Fitting a minibinder to a conjugative transposon protein

The site on this conjugative transposon protein from Bacillota poses a problem of mixed chemistry. Aromatic and aliphatic side chains, many of them on strands, lie beside loops rich in amides and charges. A binder must cover the nonpolar surface while leaving the polar groups with partners or with access to water. Nothing here has been tested at the bench: the structures and all effects on binding are a model's predictions.

Target sequence: MELKYVVPNMEKTFGNLEYAGEGNIEQRRVNGRNTILSRSYNLYSDIQRADDIIVILPVEAGEKHFEVEKRVKLINSRITAEGYKIGNRGFTNYILHADDMIEA

Starting binder, 81 residues: GLFPPIDLGFNEEAQEYYKIVLNRFEEAFEEDPTEEGMYDLVEELERMAYEEVSDEDTRLTVLIMIRHYREQFARLLRELQ

A model of the two together, with the target as the first chain:
Amino acid sequence: MELKYVVPNMEKTFGNLEYAGEGNIEQRRVNGRNTILSRSYNLYSDIQRADDIIVILPVEAGEKHFEVEKRVKLINSRITAEGYKIGNRGFTNYILHADDMIEA
Amino acid sequence: GLFPPIDLGFNEEAQEYYKIVLNRFEEAFEEDPTEEGMYDLVEELERMAYEEVSDEDTRLTVLIMIRHYREQFARLLRELQ
Repeated sequence: MELKYVVPNMEKTFGNLEYAGEGNIEQRRVNGRNTILSRSYNLYSDIQRADDIIVILPVEAGEKHFEVEKRVKLINSRITAEGYKIGNRGFTNYILHADDMIEA
Repeated sequence: GLFPPIDLGFNEEAQEYYKIVLNRFEEAFEEDPTEEGMYDLVEELERMAYEEVSDEDTRLTVLIMIRHYREQFARLLRELQ
């Protein structure tokens, strides 16, 4: 199934992004080995005044090591949505993806 | 404003819903800045999106804007403390 996504205007939506730390690593166990599927990172957006923005990068982007507060930019950003529940109430979550993250 | 704007690549229909969604979150925070009020609004707006927006790409855009403003609403609630 193809994932549907939107392509945000990153400058108008998030403005300047700053690296805010490592997030989670998604892994799958295949034949007794952990295979890394993706890595997430925490970002701060000055326009949104939010430091809980999470971007998911593919394994091909490599492991990212930036100083906290380093200005960064995302390559080929897109946002997908998935459903989730809190109790019996259903909600939509969004997931920010990019092909890479580099120094701005 | 309390809620910084976003641009998710809005077509005309999505832009109309964006105005509605933004206004509803602004009104809700002014009138009932509570977590329960926030979740009630989100359910109402997501139902609106599923019932009124037939184009899948437009509906996705509307759902994402709703989630974005839910997160901003939650952040503002924490700042009230």

The binder meets the target with three elements. Its N-terminal loop runs past target N9, K12, T13, I47 and Q48. Helix 2 faces the strand carrying target R89, F91 and T92, and helix 3 crosses target V6, I79 and Y94. Each round ranks one swap against the parent sequence, meaning the best design so far.

Round 1. P5->Y alters the binder's loop, where the proline backbone forms a hydrogen bond with target Q48. Predicted affinity falls sharply. The model cannot place the variant reliably, so its contacts are unknown. Proline's ring restricts the backbone, and a likely explanation is that tyrosine, bulkier and freer to rotate, fails to hold the loop in its binding shape. Proline stays.

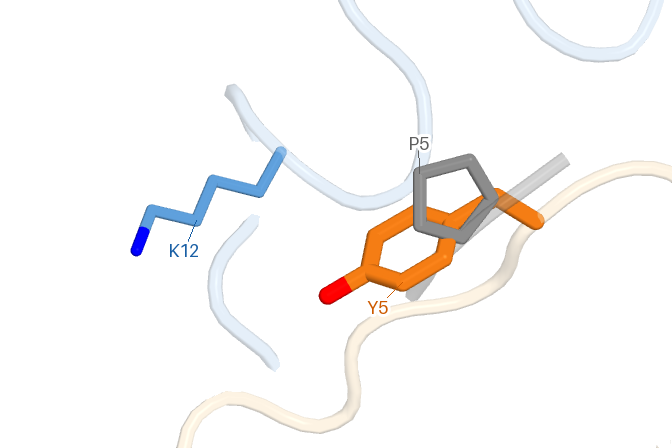
P5->Y near target K12, with the old side chain in gray, the new one in orange and the target in blue. Throughout, dashed lines are the polar contacts of just the one model drawn; only those that persist from model to model count as bonds in the text.

Round 2. R78->Q removes a charge from binder helix 3, at a residue that only grazes target D52. Predicted binding is about the same, and the swap is set aside. The glutamine has no persistent contact with the target. A glancing approach between charges in water is probably worth little to begin with.

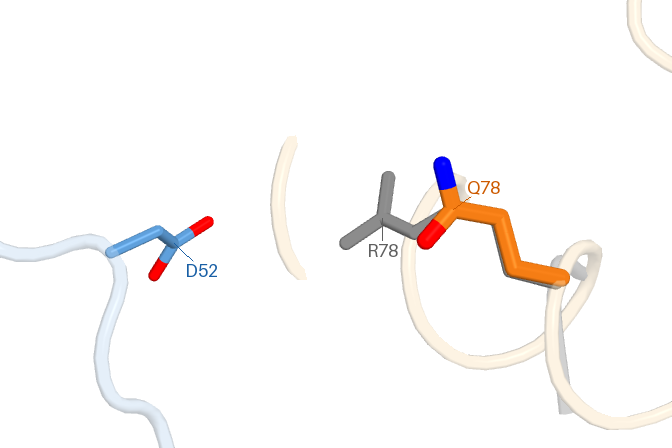
R78->Q, shown with target D52.

Round 3. E43->R reverses a charge on binder helix 2, where the glutamate lies against target R89 and forms a salt bridge with it. Predicted affinity hardly moves, so E43 remains. The new arginine sits near the like charge of R89, while binder R67 gains contact with target Y84. Solvent may screen these flexible side chains enough that neither attraction nor repulsion counts for much.

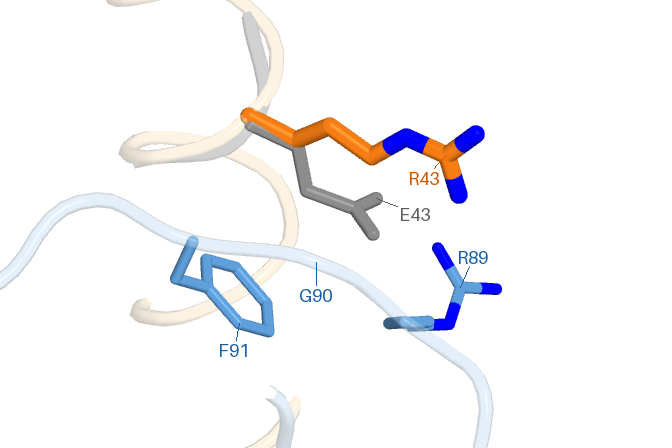
E43->R beside target R89, G90 and F91.

Round 4. I6->K puts a charge into the binder's loop in place of an isoleucine that rests against target T13. Predicted binding is far weaker, and the parent sequence stands. No dependable bound arrangement emerges. The branched hydrocarbon may help seat the loop, a job poorly suited to a flexible lysine whose tip needs water.

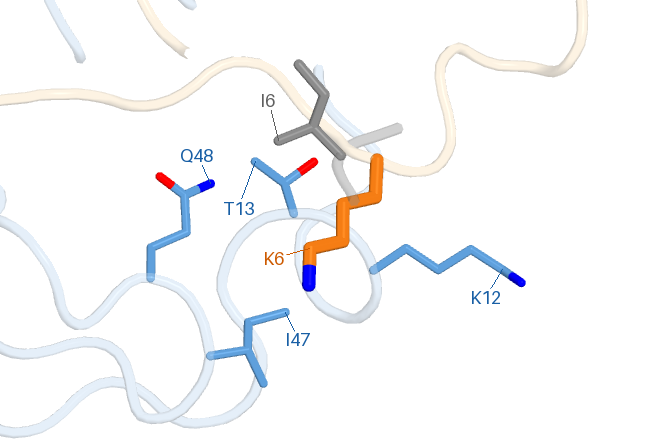
I6->K among target K12, T13, I47 and Q48.

Round 5. E46->N shortens and neutralizes a side chain on binder helix 2. The glutamate lies against target F91 and hydrogen bonds to both the backbone and the side chain of target T92. There is no appreciable change in predicted affinity, and E46 is kept. Asparagine loses those interactions and merely brushes target G90. Perhaps the hydrogen bonds return little more than it costs to strip water from their partners.

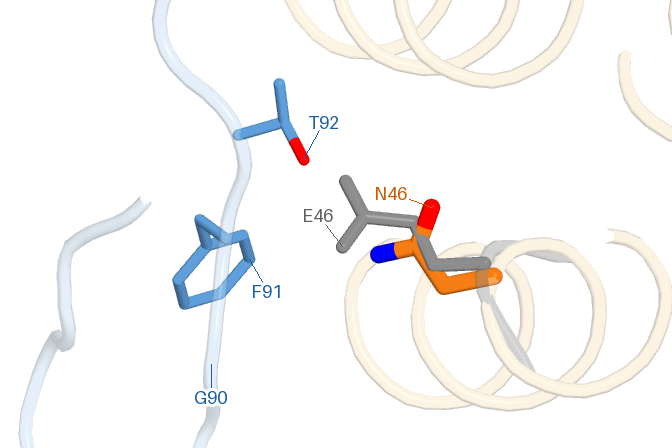
E46->N opposite target G90, F91 and T92.

Round 6. R70->L replaces an arginine on binder helix 3 that hydrogen bonds to target Y84. Predicted affinity rises, and L70 enters the parent sequence. The leucine itself makes only marginal contact with Y84, but binder R67 now lies against that tyrosine and hydrogen bonds to it, and the backbone of binder G1 bonds to target R49. The benefit may therefore be indirect: leucine suits a helix, and removing a long cation one turn from R67 could let that neighbor settle differently.

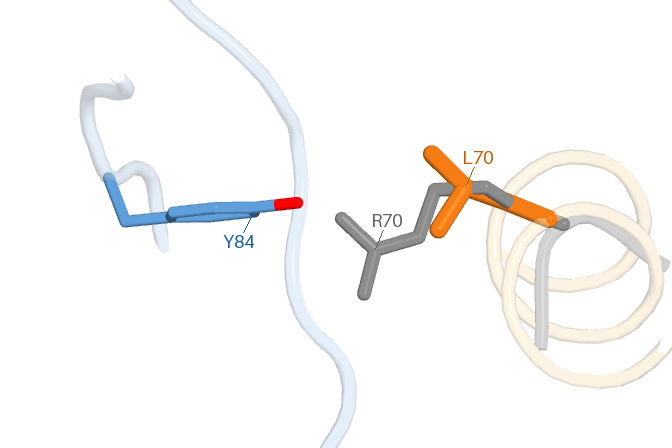
R70->L next to target Y84.

Round 7. D7->E lengthens a binder loop residue by one methylene. The aspartate nestles against target N9 and K12, and its backbone hydrogen bonds to the N9 backbone and to target T13. The result is a large fall in predicted affinity, so D7 stays. The model finds no trustworthy placement for the variant. Since the charge is unchanged, geometry is the likely cause, with the longer side chain perhaps disturbing the close approach that backbone pairing requires.

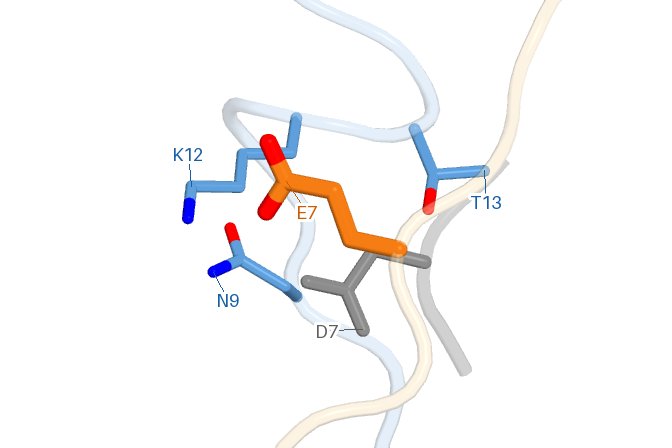
D7->E laid onto the parent's pose, with target N9, K12 and T13.

Round 8. I64->M changes a residue on binder helix 3 that sits in the nonpolar patch formed by target V6, I79 and Y94. Predicted binding becomes much weaker, and the swap is dropped. How the variant would dock is uncertain. Methionine is also hydrophobic, but it is longer, unbranched and more flexible, which suggests that this patch selects for shape as well as for a nonpolar surface.

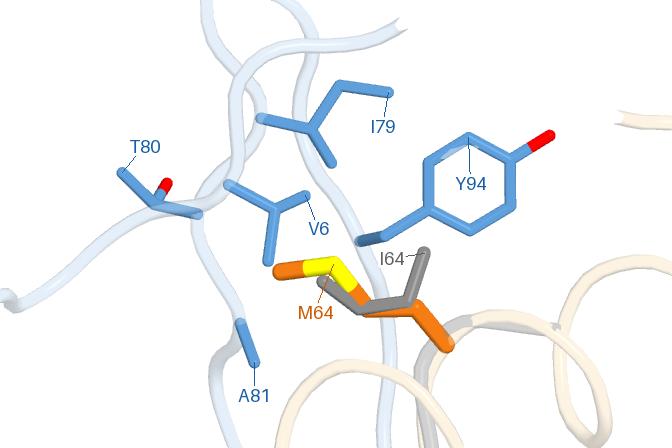
I64->M with target V6, I79, T80, A81 and Y94.

Round 9. I64->S puts a small polar side chain at the same position, where isoleucine meets target V6, I79 and Y94. Predicted affinity falls steeply here too, leaving I64 in place. The model again settles on no clear complex. Serine probably leaves a gap and brings a hydroxyl into nonpolar surroundings. Together, the two swaps point to a need for compact, branched hydrocarbon.

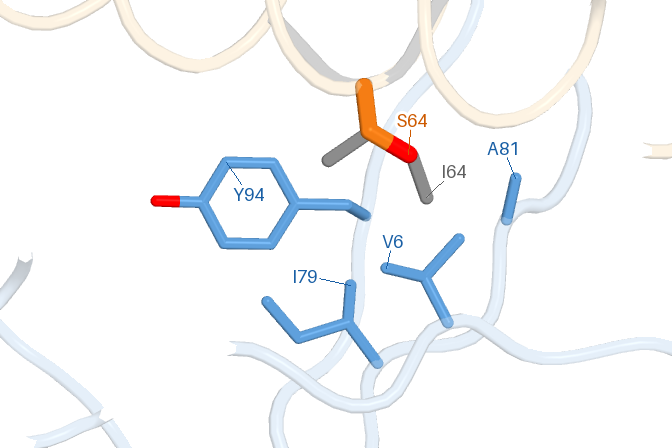
I64->S superimposed on the parent's pose, with target V6, I79, A81 and Y94.

Round 10. H68->M replaces a histidine on binder helix 3 that leans on target Q48 and hydrogen bonds to it and to target Y94. Predicted binding is much stronger, and M68 joins L70 in the parent sequence. The methionine fits among target T13, F14, Q48 and Y94. Elsewhere, binder L8 gains contact with target P8, while binder G1 loses its bond to target R49, binder I6 eases away from T13, and binder R75 loses a salt bridge to target D52. A flexible thioether can adapt to aromatic rings and is cheaper to remove from water than histidine, which plausibly outweighs those losses.

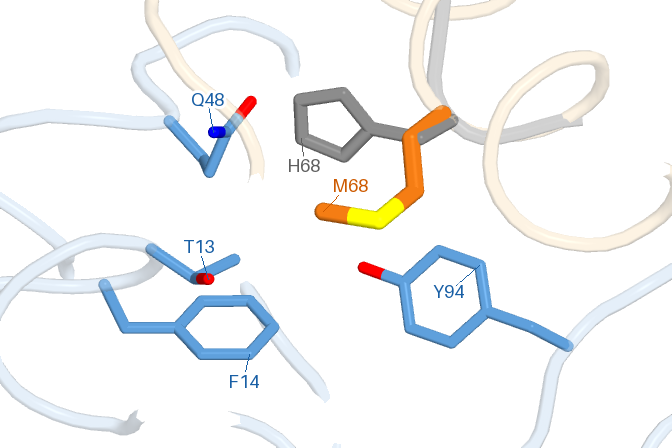
H68->M amid target T13, F14, Q48 and Y94.

Round 11. M68->G removes the binder side chain that now touches target T13, F14, Q48 and Y94. Predicted affinity falls a long way, and methionine is retained. The variant has no well-defined position on the target. Glycine would leave this space empty and also tends to loosen a helix, and the swap cannot separate the two effects.

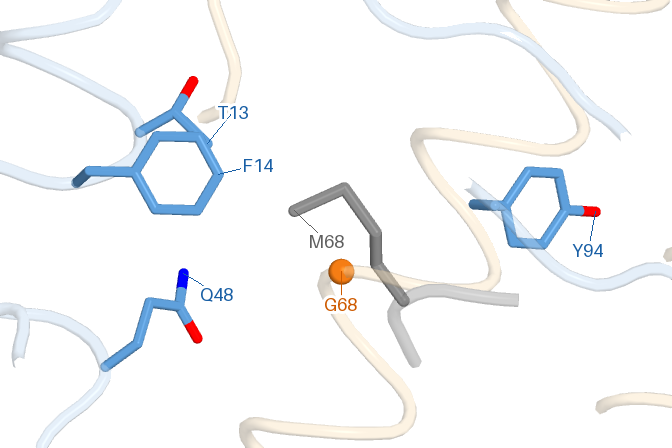
M68->G, shown with target T13, F14, Q48 and Y94.

Round 12. E36->K reverses the charge of a binder helix 2 residue that forms a salt bridge with target R89 in the current parent. Predicted binding is essentially unchanged, so E36 stays. The lysine makes no lasting target contact, while the backbone of binder Y39 gains a hydrogen bond to R89. As with binder position 43, pairing a charge with this arginine seems to contribute little.

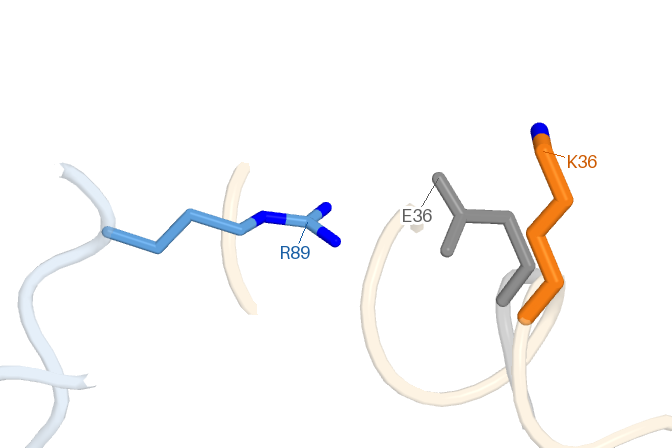
E36->K and target R89.

Round 13. L8->F enlarges a binder loop residue that lies against target V6 and P8. Predicted affinity falls, and the parent keeps its leucine. Phenylalanine preserves those contacts and also reaches target I79, and binder D7 gains a salt bridge with target K12. The contacts alone do not explain the loss. The rigid ring might crowd the patch that binder I64 also occupies.

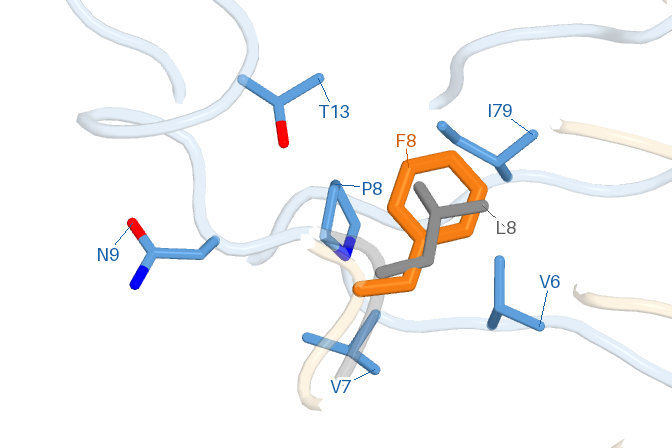
L8->F alongside target V6, V7, P8, N9, T13 and I79.

Round 14. I6->N introduces an amide where the binder's isoleucine now only skims target T13 and Q48. Far weaker binding is predicted, and I6 remains. The model cannot dock this variant with any certainty. Such light contacts do not account for so large an effect. Because both lysine and asparagine fare badly, a reasonable inference is that the isoleucine's nonpolar bulk supports the shape of the loop itself.

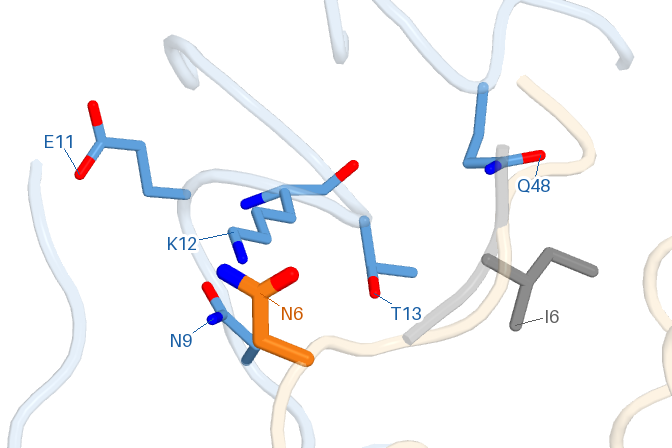
I6->N overlaid on the parent's pose, with target N9, E11, K12, T13 and Q48.

Round 15. R67->A trims an arginine on binder helix 3 that stretches along target T92, N93 and Y94 and hydrogen bonds to N93. Predicted binding is stronger, and A67 is carried forward with M68 and L70. Alanine still touches N93 and Y94. Binder E71 comes against Y94, while binder L63 loses contact with T92 and binder I64 with Y94. A methyl group favors the helix and has little motion to give up on binding, so it may let helix 3 sit more comfortably against this strand.

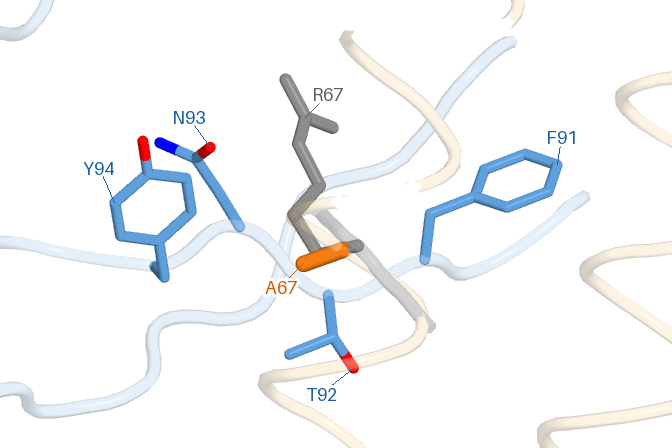
R67->A facing target F91, T92, N93 and Y94.

Round 16. E46->D keeps the charge but shortens the binder side chain that contacts target F91 and hydrogen bonds to target T92. Predicted affinity holds about level, and the parent sequence is unaltered. Aspartate comes only just within reach of target G90, F91 and T92, and the hydrogen bonds disappear. This agrees with the asparagine result: whether the shorter residue is charged or neutral, those bonds appear dispensable.

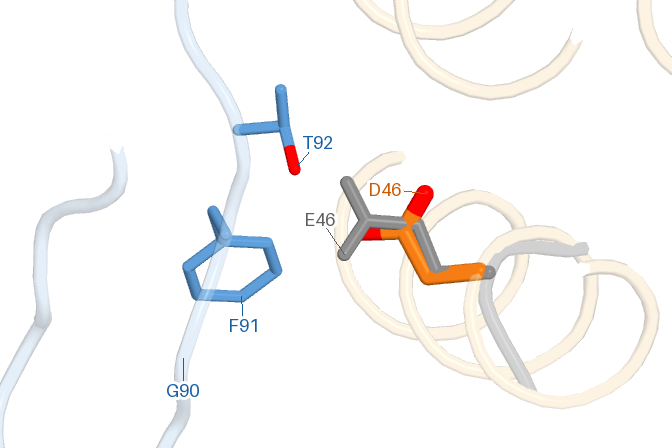
E46->D near target G90, F91 and T92.

Round 17. K19->E reverses a charge on binder helix 1, at a lysine with no sustained contact with the target. The swap makes no real difference to predicted binding and is not adopted. The glutamate is likewise out of contact, presumably too far from the site for its charge to matter.

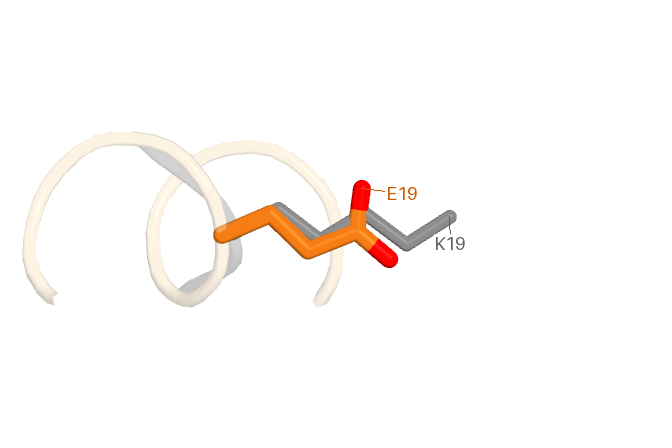
K19->E, with no target residue close enough to be drawn.

Round 18. E43->W places a large aromatic ring where the binder's glutamate touches target R89 and F91 and forms a salt bridge with R89. Predicted affinity is much as before, so E43 stays. Tryptophan lies against the same residues without the salt bridge. Ring contacts may compensate, but since arginine is also tolerated, the simpler reading is that this position asks little of its side chain.

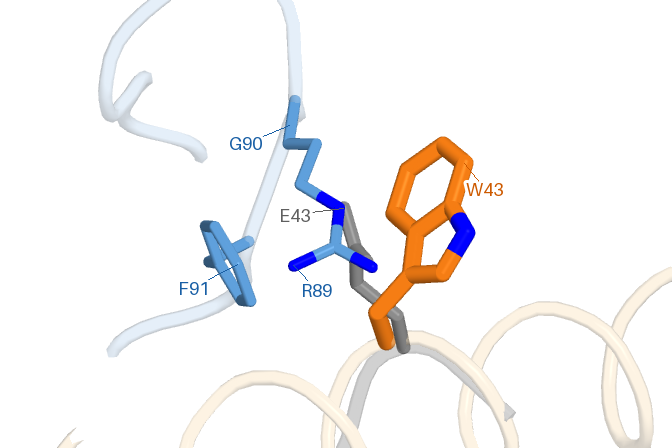
E43->W beside target R89, G90 and F91.

The best design of the series is R67->A + M68 and L70 from the earlier rounds, or in full, R67->A + H68->M + R70->L. Its predicted binding is far stronger than that of the starting binder, and its interface is modelled with confidence.

Final binder sequence: GLFPPIDLGFNEEAQEYYKIVLNRFEEAFEEDPTEEGMYDLVEELERMAYEEVSDEDTRLTVLIMIAMYLEQFARLLRELQ

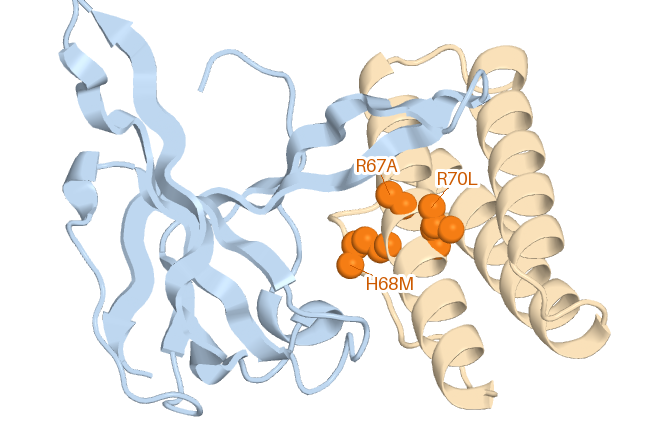
The whole final complex, with the target in pale blue, the binder in pale orange and the side chains that differ from the start as orange spheres.

The predictions favor a binder whose helix 3 presents well-fitted nonpolar side chains. Binder position 64 prefers isoleucine, against target V6 and I79, to either methionine or serine. Position 68 prefers a long, adaptable methionine that reaches target F14, Q48 and Y94. Beside them, alanine at 67 and leucine at 70 are each favored over arginine, even though the arginines offer hydrogen bonds.

The binder's N-terminal loop is the other sensitive element. There the predictions favor proline at 5 against target I47 and Q48, nonpolar isoleucine at 6, the short aspartate at 7 pairing its backbone with target N9, and leucine over phenylalanine at 8 against target V6 and P8. By contrast, binder positions 36, 43 and 46 on helix 2, along with 19 and 78, tolerate the individual swaps tried and gain nothing from them.

For stronger predicted binding, avoid a polar side chain at binder position 6 or 64, an empty space at 68, and the assumption that a conservative swap is safe at 7, 8 or 64. In these models the target responds more to the shape of the loop and the nonpolar fit of helix 3 than to the salt bridges around them.